# Designing a nanobody against a DnaD domain-containing protein

The target is a bacterial DnaD domain-containing protein.

Target sequence: MFFSVEFICSVGIPLSEIAITELGEFCNTFGSELIIEAVNRAIDENAPKWRYIRSILVSWEKKRVKTINDVAALDSQFEISK

Starting nanobody, numbered sequentially along the chain: QVQLVESGGGLVQAGGSLRLSCAASGRTSSIDKIGWFRQAPGKEREIVGAIIWKDNIPYYADSVRGRVTISRDYAQNTVYLQMNSLKPEDTAVYYCAARVRKRGFLAFSAGAYDYWGQGTQVTVSS

Modelled complex:
């Protein structure tokens, strides 16, 4: 959790008190590498906002993502289906 | 159009420290990220960490967090990997790599990186 909060703040994304609480819950679910991955996706999509990061994390939760490899598998399925 | 040269590798005792350098040249303004990777014999190449080039903001793989620091020298287009508390399992060829295109690849994946250095050997003796 500490490293994820530090990274988000470093890239200039403001976090409300509610967002910090939600982030803590997501960190327990996903671990720091997945949180950093979601933040990097938001930066790459030119949408460095908590709401966008949150939408990625909610989607991963619904898809039962547990590891970085699970995200890679989702990305591969998207490339194939397009 | 980006060239990367690693240096600073060598033999070091367990518990010791080592600083690697990655000198970037060519079209360095196109660089989005510099990543540090390593590959031990018989293993797949794995990320150590990366730095967001323009903002000088690093991030790290969990396996090395707390033991490594990535920083950028603004004056010389050089990225450093400071490694502390080295262990024999840190023995590997270390590579720096540059990402110039944002493609939605994984932040921790080698596949996102367009240009690669030749590598520098780090050997940690027990």
């Amino acid at each position: 959790m500490f490293f994820s909060v530090e990274f988000i703040c470093s890239v200039g994304i403001p976090l409300s008190e509610i967002a910090i609480t939600e982030l803590g819950e997501f960190c327990n679910t996903f671990g720091s590498e997945l949180i950093i991955e979601a933040v990097n996706r938001a930066i790459d999509e030119n949408a460095p906002k908590w709401r966008y990061i949150r939408s990625i994390l909610v989607s991963w939760e619904k898809k039962r993502v547990k590891t970085i490899n699970d995200v890679a598998a989702l990305d591969s399925q998207f490339e194939i289906s397009k | 159009q980006v060239q990367l040269v690693e240096s600073g590798g060598g033999l070091v005792q367990a518990g010791g420290s080592l600083r690697l350098s990655c000198a970037a040249s060519g079209r360095t303004s196109s660089i989005d990220k510099i990543g540090w990777f390593r590959q031990a014999p018989g293993k797949e190449r794995e990320i150590v960490g990366a730095i967001i080039w323009k903002d000088n903001i690093p991030y790290y793989a969990d396996s090395v967090r707390g033991r490594v620091t990535i920083s950028r020298d603004y004056a010389q287009n050089t990225v450093y990997l400071q490694m502390n508390s080295l262990k024999p399992e840190d023995t590997a060829v270390y590579y720096c790599a540059a990402r110039v295109r944002k493609r939605g690849f994984l932040a921790f994946s080698a596949g996102a990186y367009d240009y690669w250095g030749q590598g520098t050997q780090v050997t940690v003796s027990s």

All structures and binding effects here are computed predictions, and none is an experimental measurement.

## Variant 1

Problem: What happens when the binder's CDR2 loop takes I52V/Y59V?

Solution: The variant scores far below the starting design. Originally both residues rest against target F7, and Y59 also reaches target I36 and N40. With the valines, the model finds no reliable pose. Shorter side chains may leave this largely hydrophobic patch uncovered, though neither substitution can be blamed individually.

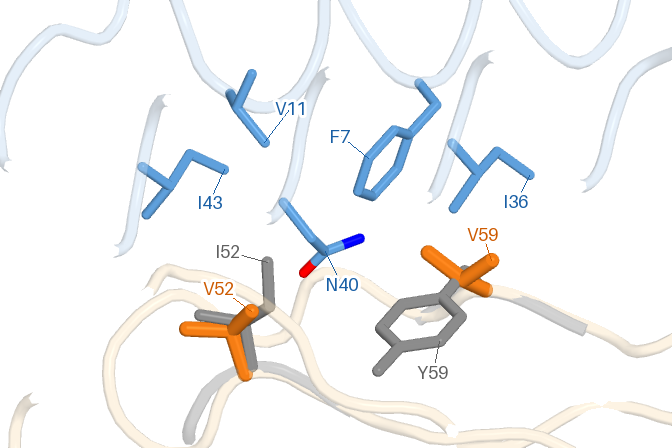
I52V/Y59V overlaid on the earlier pose near target F7, I36 and N40, with old side chains gray, new ones orange and target residues blue. Only one of the repeated predictions is pictured each time, with dashes for its possible hydrogen bonds; only those that persist from model to model count as bonds in the text.

## Variant 2

Problem: How does F108L, in the binder's CDR3, fare?

Solution: It is predicted to bind much worse. F108 lies against target E33 and I36, whereas the leucine variant has no convincing placement. Leucine is also hydrophobic, so the ring's size and flat shape probably matter.

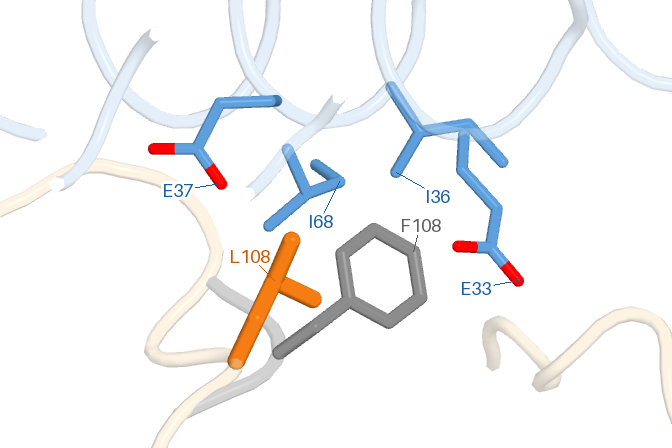
F108L overlaid on the earlier pose, beside target E33 and I36.

## Variant 3

Problem: What does A107H/F108H do in CDR3?

Solution: The pair is expected to reduce affinity sharply. A107 hydrogen-bonds to target E37 through its backbone and touches E37 and N40, next to F108 on target I36. With the histidines, the pose becomes uncertain. Crowding at 107 or added polarity at 108 could be responsible.

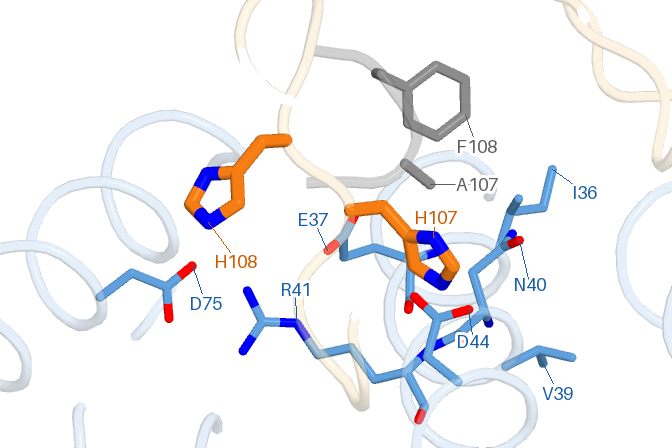
A107H/F108H superimposed on the earlier pose, near target I36, E37 and N40.

## Variant 4

Problem: What is the effect of I57K in CDR2?

Solution: Predicted binding is greatly diminished. I57 nestles against target F7, S10 and V11, and no dependable pose emerges with lysine. A charged group is probably ill suited to this mostly nonpolar surface.

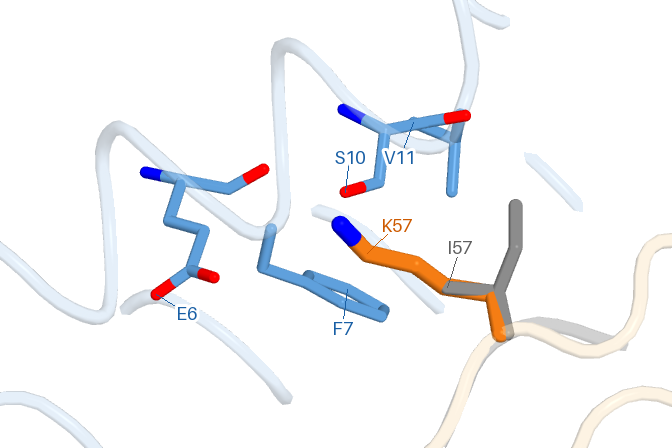
I57K on the earlier pose, with target F7, S10 and V11.

## Variant 5

Problem: How does A107V in CDR3 compare with the starting design?

Solution: It scores above it and becomes the best design so far. Like alanine, V107 makes a backbone hydrogen bond to target E37 and touches N40, though it no longer packs against E37. The binder's neighboring F108 gains a backbone hydrogen bond to E37 and packing against target E37 and I68. The small branched side chain may help by seating the loop more favorably.

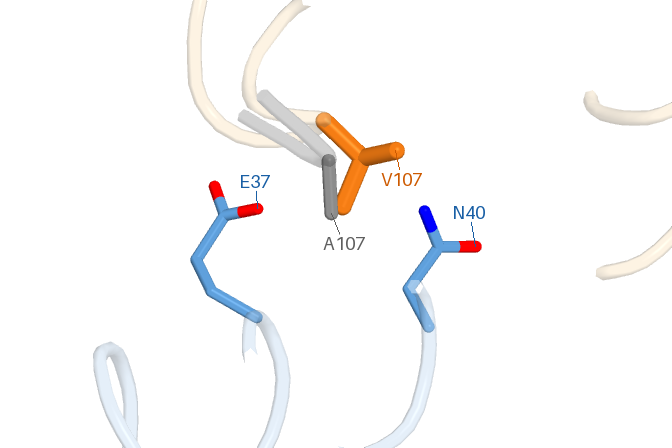
A107V beside target E37 and N40.

## Variant 6

Problem: With V107 in place, what follows from R99Y in CDR3?

Solution: The variant falls far below the best design so far. R99 forms a salt bridge with target D44, which neutral tyrosine cannot reproduce. The model cannot place this variant with confidence.

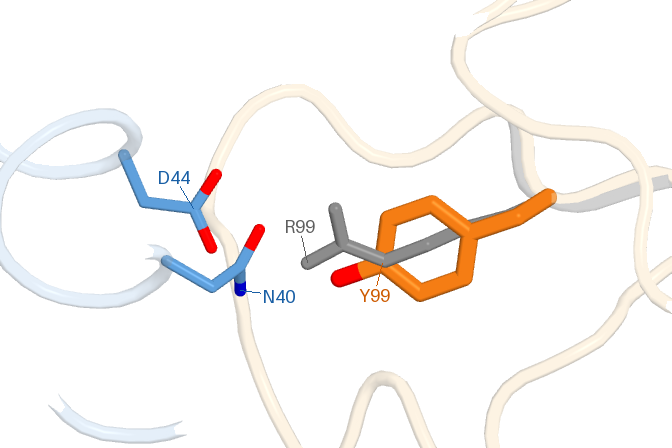
R99Y overlaid on the earlier pose, near target N40 and D44.

## Variant 7

Problem: What about a small side chain there, with R99S?

Solution: This too is predicted to bind far worse, and its pose is unresolved. Serine has neither arginine's reach nor its charge to offer target D44, so tyrosine's bulk is unlikely to be the whole explanation at this position.

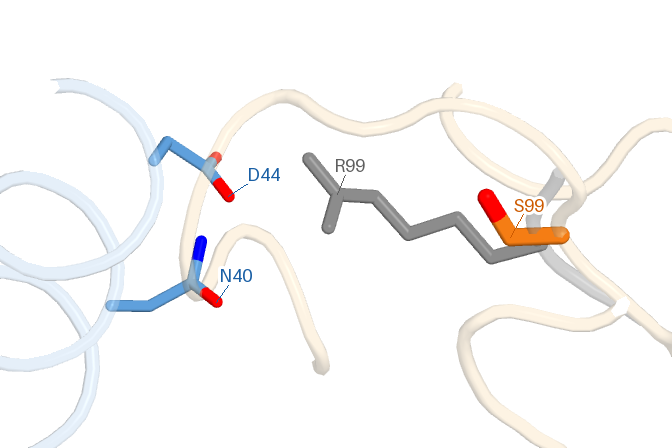
R99S on the earlier pose, with target N40 and D44.

## Variant 8

Problem: How does the CDR3 pair V107H/F108R perform?

Solution: A large drop in affinity is expected. The original residues both hydrogen-bond to target E37 through their backbones, and the variant yields no trustworthy complex. Arginine might seem suited to the nearby glutamates, but it replaces a ring that also covers hydrophobic target I36 and I68. Its effect cannot be separated from the histidine's.

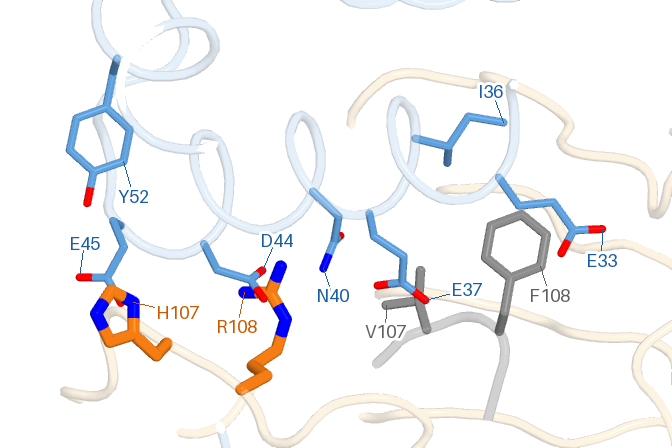
V107H/F108R superimposed on the earlier pose, near target E33, I36 and E37.

## Variant 9

Problem: What does Y59I do in CDR2?

Solution: It scores far below the best design so far. Y59 now spans target F7 and I36, while isoleucine leaves the binding mode uncertain. Hydrophobicity alone seems insufficient, perhaps because a longer aromatic side chain is needed to reach both.

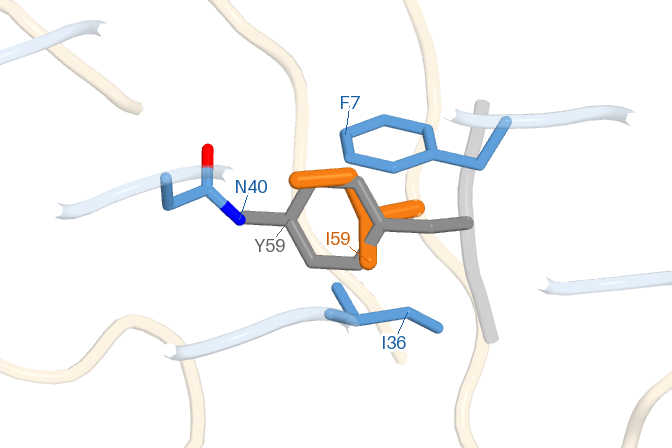
Y59I with target F7, I36 and N40.

## Variant 10

Problem: How does the binder respond to R99N?

Solution: It is predicted to bind much worse, with no reliable pose. Asparagine can donate hydrogen bonds, but it is short and neutral, and so probably a poor substitute for the salt bridge to target D44.

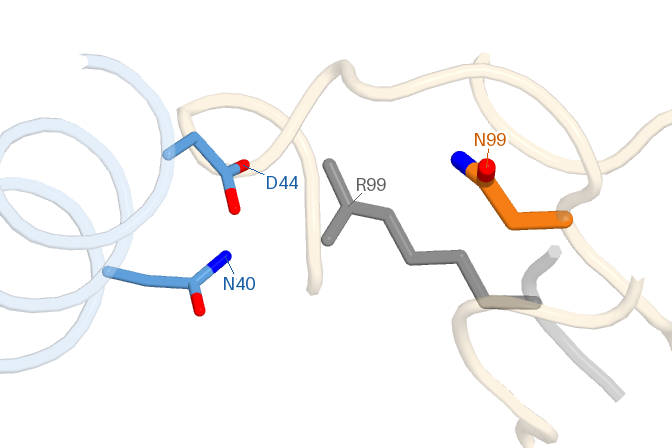
R99N near target N40 and D44.

## Variant 11

Problem: What results from combining R99I/V107S in CDR3?

Solution: The combination is predicted to diminish binding greatly. I99 loses the salt bridge and makes no consistent target contact. S107 keeps the backbone bond to target E37 and adds hydrogen bonds to E37 and N40.

Elsewhere in the binder, K33 in CDR1 trades its hydrogen bond to target N40 for a salt bridge with D44, Y59 hydrogen-bonds to N40, and F108 leaves target I68. The new polar contacts apparently do not make up for the losses, but serine's own effect is unknown.

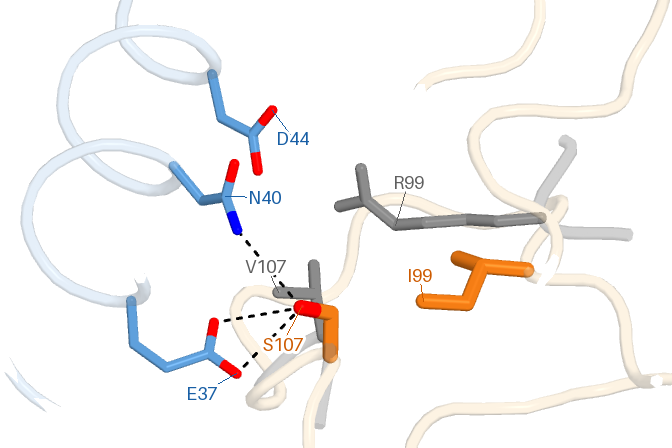
R99I/V107S with target E37, N40 and D44.

## Variant 12

Problem: Where does R99H leave predicted binding?

Solution: Far below that of the best design so far, and without a settled pose. Histidine is shorter than arginine and mostly uncharged at neutral pH, so it likely pairs poorly with target D44 from here.

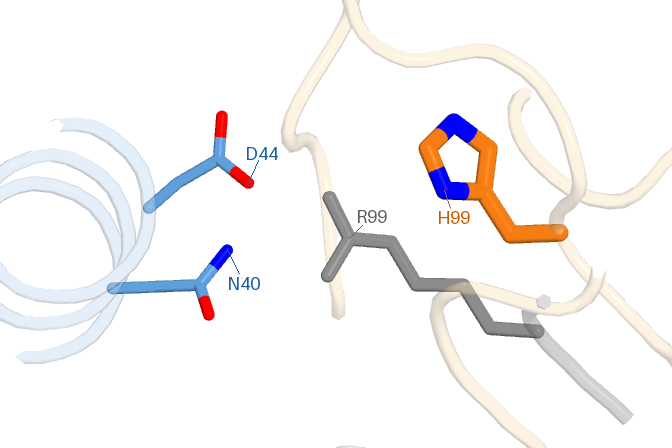
R99H beside target N40 and D44.

## Variant 13

Problem: What happens with G104Y/F105H in CDR3?

Solution: The pair is predicted to boost binding greatly, and this becomes the best design so far. F105 has no consistent target contact, but H105 packs against target R41 and D44, hydrogen-bonds to D44 and forms a backbone hydrogen bond to N40. Position 104 stays peripheral: glycine grazes target D75, and tyrosine only brushes A72.

A polar ring plausibly suits this charged patch. However, replacing glycine may also stiffen the loop, so the credit belongs to the pair.

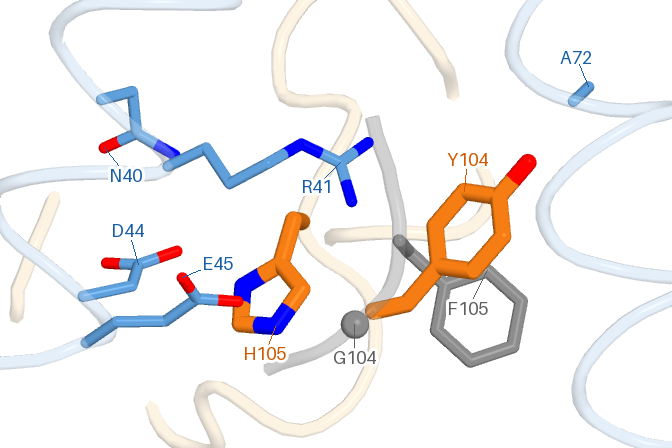
G104Y/F105H with target N40, R41, D44 and A72.

## Variant 14

Problem: With V107, Y104 and H105 carried forward, how does F108W fare?

Solution: It scores below the best design so far. W108 still touches target E33, I36 and I68 and adds a hydrogen bond to the E33 backbone, but it loses phenylalanine's packing and backbone bond with E37. Binder V107 picks up packing on E37, while H105 loses its hydrogen bonds to target N40 and D44 and its contact with R41. The larger ring may shift the loop at its neighbors' expense.

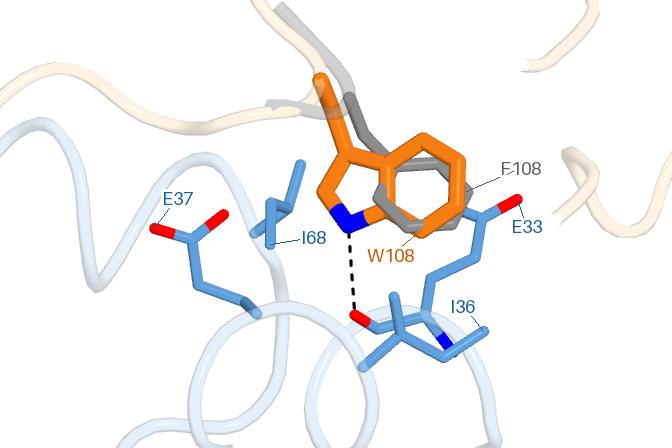
F108W among target E33, I36, E37 and I68.

## Variant 15

Problem: What is the effect of H105Y/F108Y in CDR3?

Solution: These substitutions are expected to reduce affinity substantially, and no credible pose is found. Tyrosine may not reproduce H105's hydrogen bond to target D44, or the added hydroxyl at 108 may sit badly near target I36 and I68. Either or both could contribute.

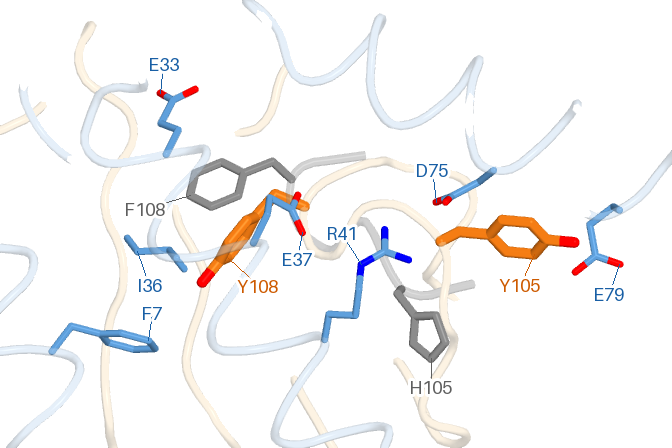
H105Y/F108Y overlaid on the earlier pose, near target I36, E37 and R41.

## Variant 16

Problem: How does I57T/L106Y, spanning CDR2 and CDR3, compare?

Solution: It scores far below the best design so far. I57 covers target F7, S10 and V11, and L106 fits against target E37, I68, V71 and A72. The variant's placement is uncertain. Threonine offers less nonpolar surface and tyrosine may crowd its site, but their effects are not separated.

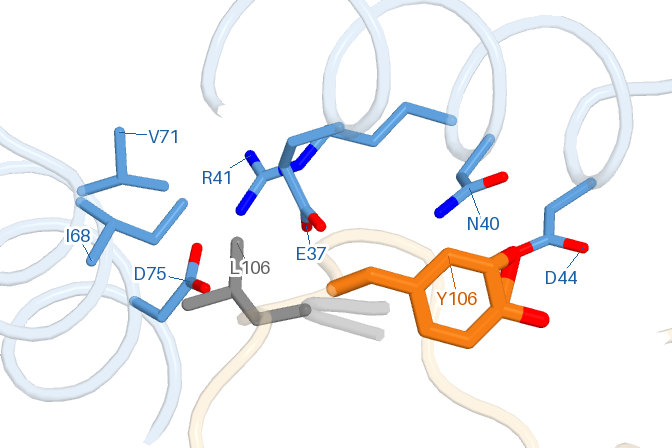
L106Y with target E37, I68 and V71.

## Variant 17

Problem: What does R99H/V107N do in CDR3?

Solution: The variant is predicted to bind far worse. It gives up the arginine paired with target D44 and the valine against target N40, and has no dependable pose. R99H alone already scores poorly in an earlier background, so this says little about asparagine.

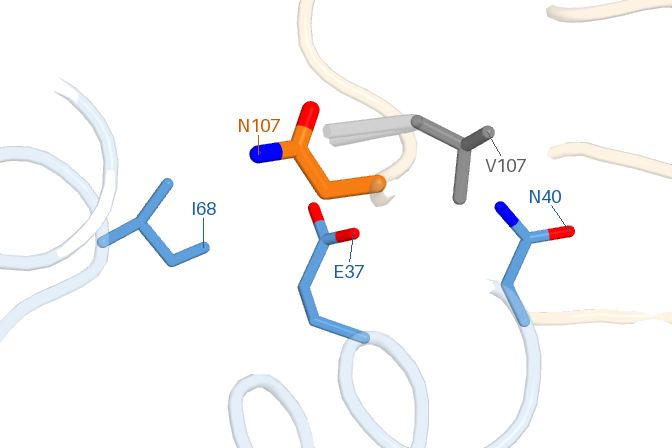
V107N on the earlier pose, near target E37 and N40.

## Variant 18

Problem: What does V107H do on its own?

Solution: Expected affinity drops steeply. Valine sits against target N40 with its backbone bonded to E37, whereas histidine gives no convincing complex. The ring may be too bulky here, which could also contribute to the results of variants 3 and 8.

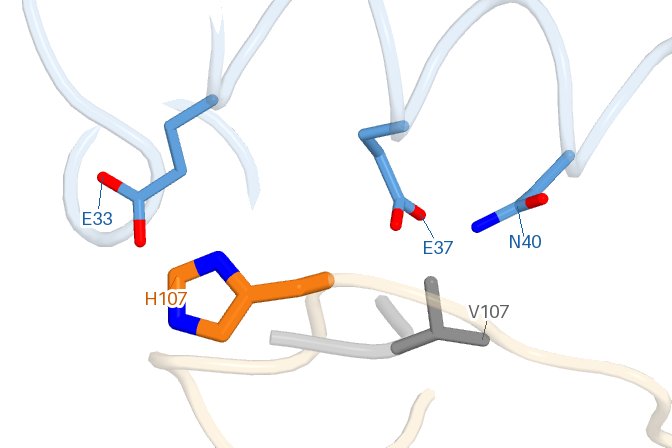
V107H with target E33, E37 and N40.

## What the target wants from a binder

The best design overall is variant 13, carrying G104Y/F105H/A107V. It scores far above the starting design, and its interface is predicted with confidence.

Final sequence: QVQLVESGGGLVQAGGSLRLSCAASGRTSSIDKIGWFRQAPGKEREIVGAIIWKDNIPYYADSVRGRVTISRDYAQNTVYLQMNSLKPEDTAVYYCAARVRKRYHLVFSAGAYDYWGQGTQVTVSS

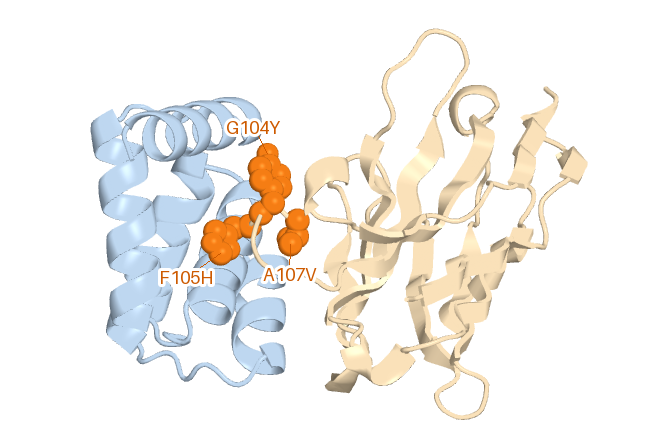
The final complex, with the target pale blue, the binder pale orange and side chains that differ from the start as orange spheres.

The predictions favor hydrophobic coverage of the target's helical face. Binder I52, I57 and Y59 gather around target F7, with I57 reaching V11 and Y59 reaching I36. In CDR3, L106 and F108 cover target I68 and its surroundings. The evidence is clearest for isoleucine over lysine at 57, tyrosine over isoleucine at 59, and phenylalanine over leucine or tryptophan at 108. I52 and L106 are only changed alongside other residues.

At the polar part of the site, the predictions favor the long, positive binder R99 opposite target D44, and H105, together with Y104, for engaging target N40, R41 and D44. Binder position 107 does best with compact valine, with the backbones of 107 and 108 both bonded to target E37.

They disfavor replacing R99, putting a charge at 57, shortening 59, placing a bulky histidine at 107 or resizing the side chain at 108. New hydrogen bonds alone are no guarantee of better predicted binding when established contacts are lost along the way.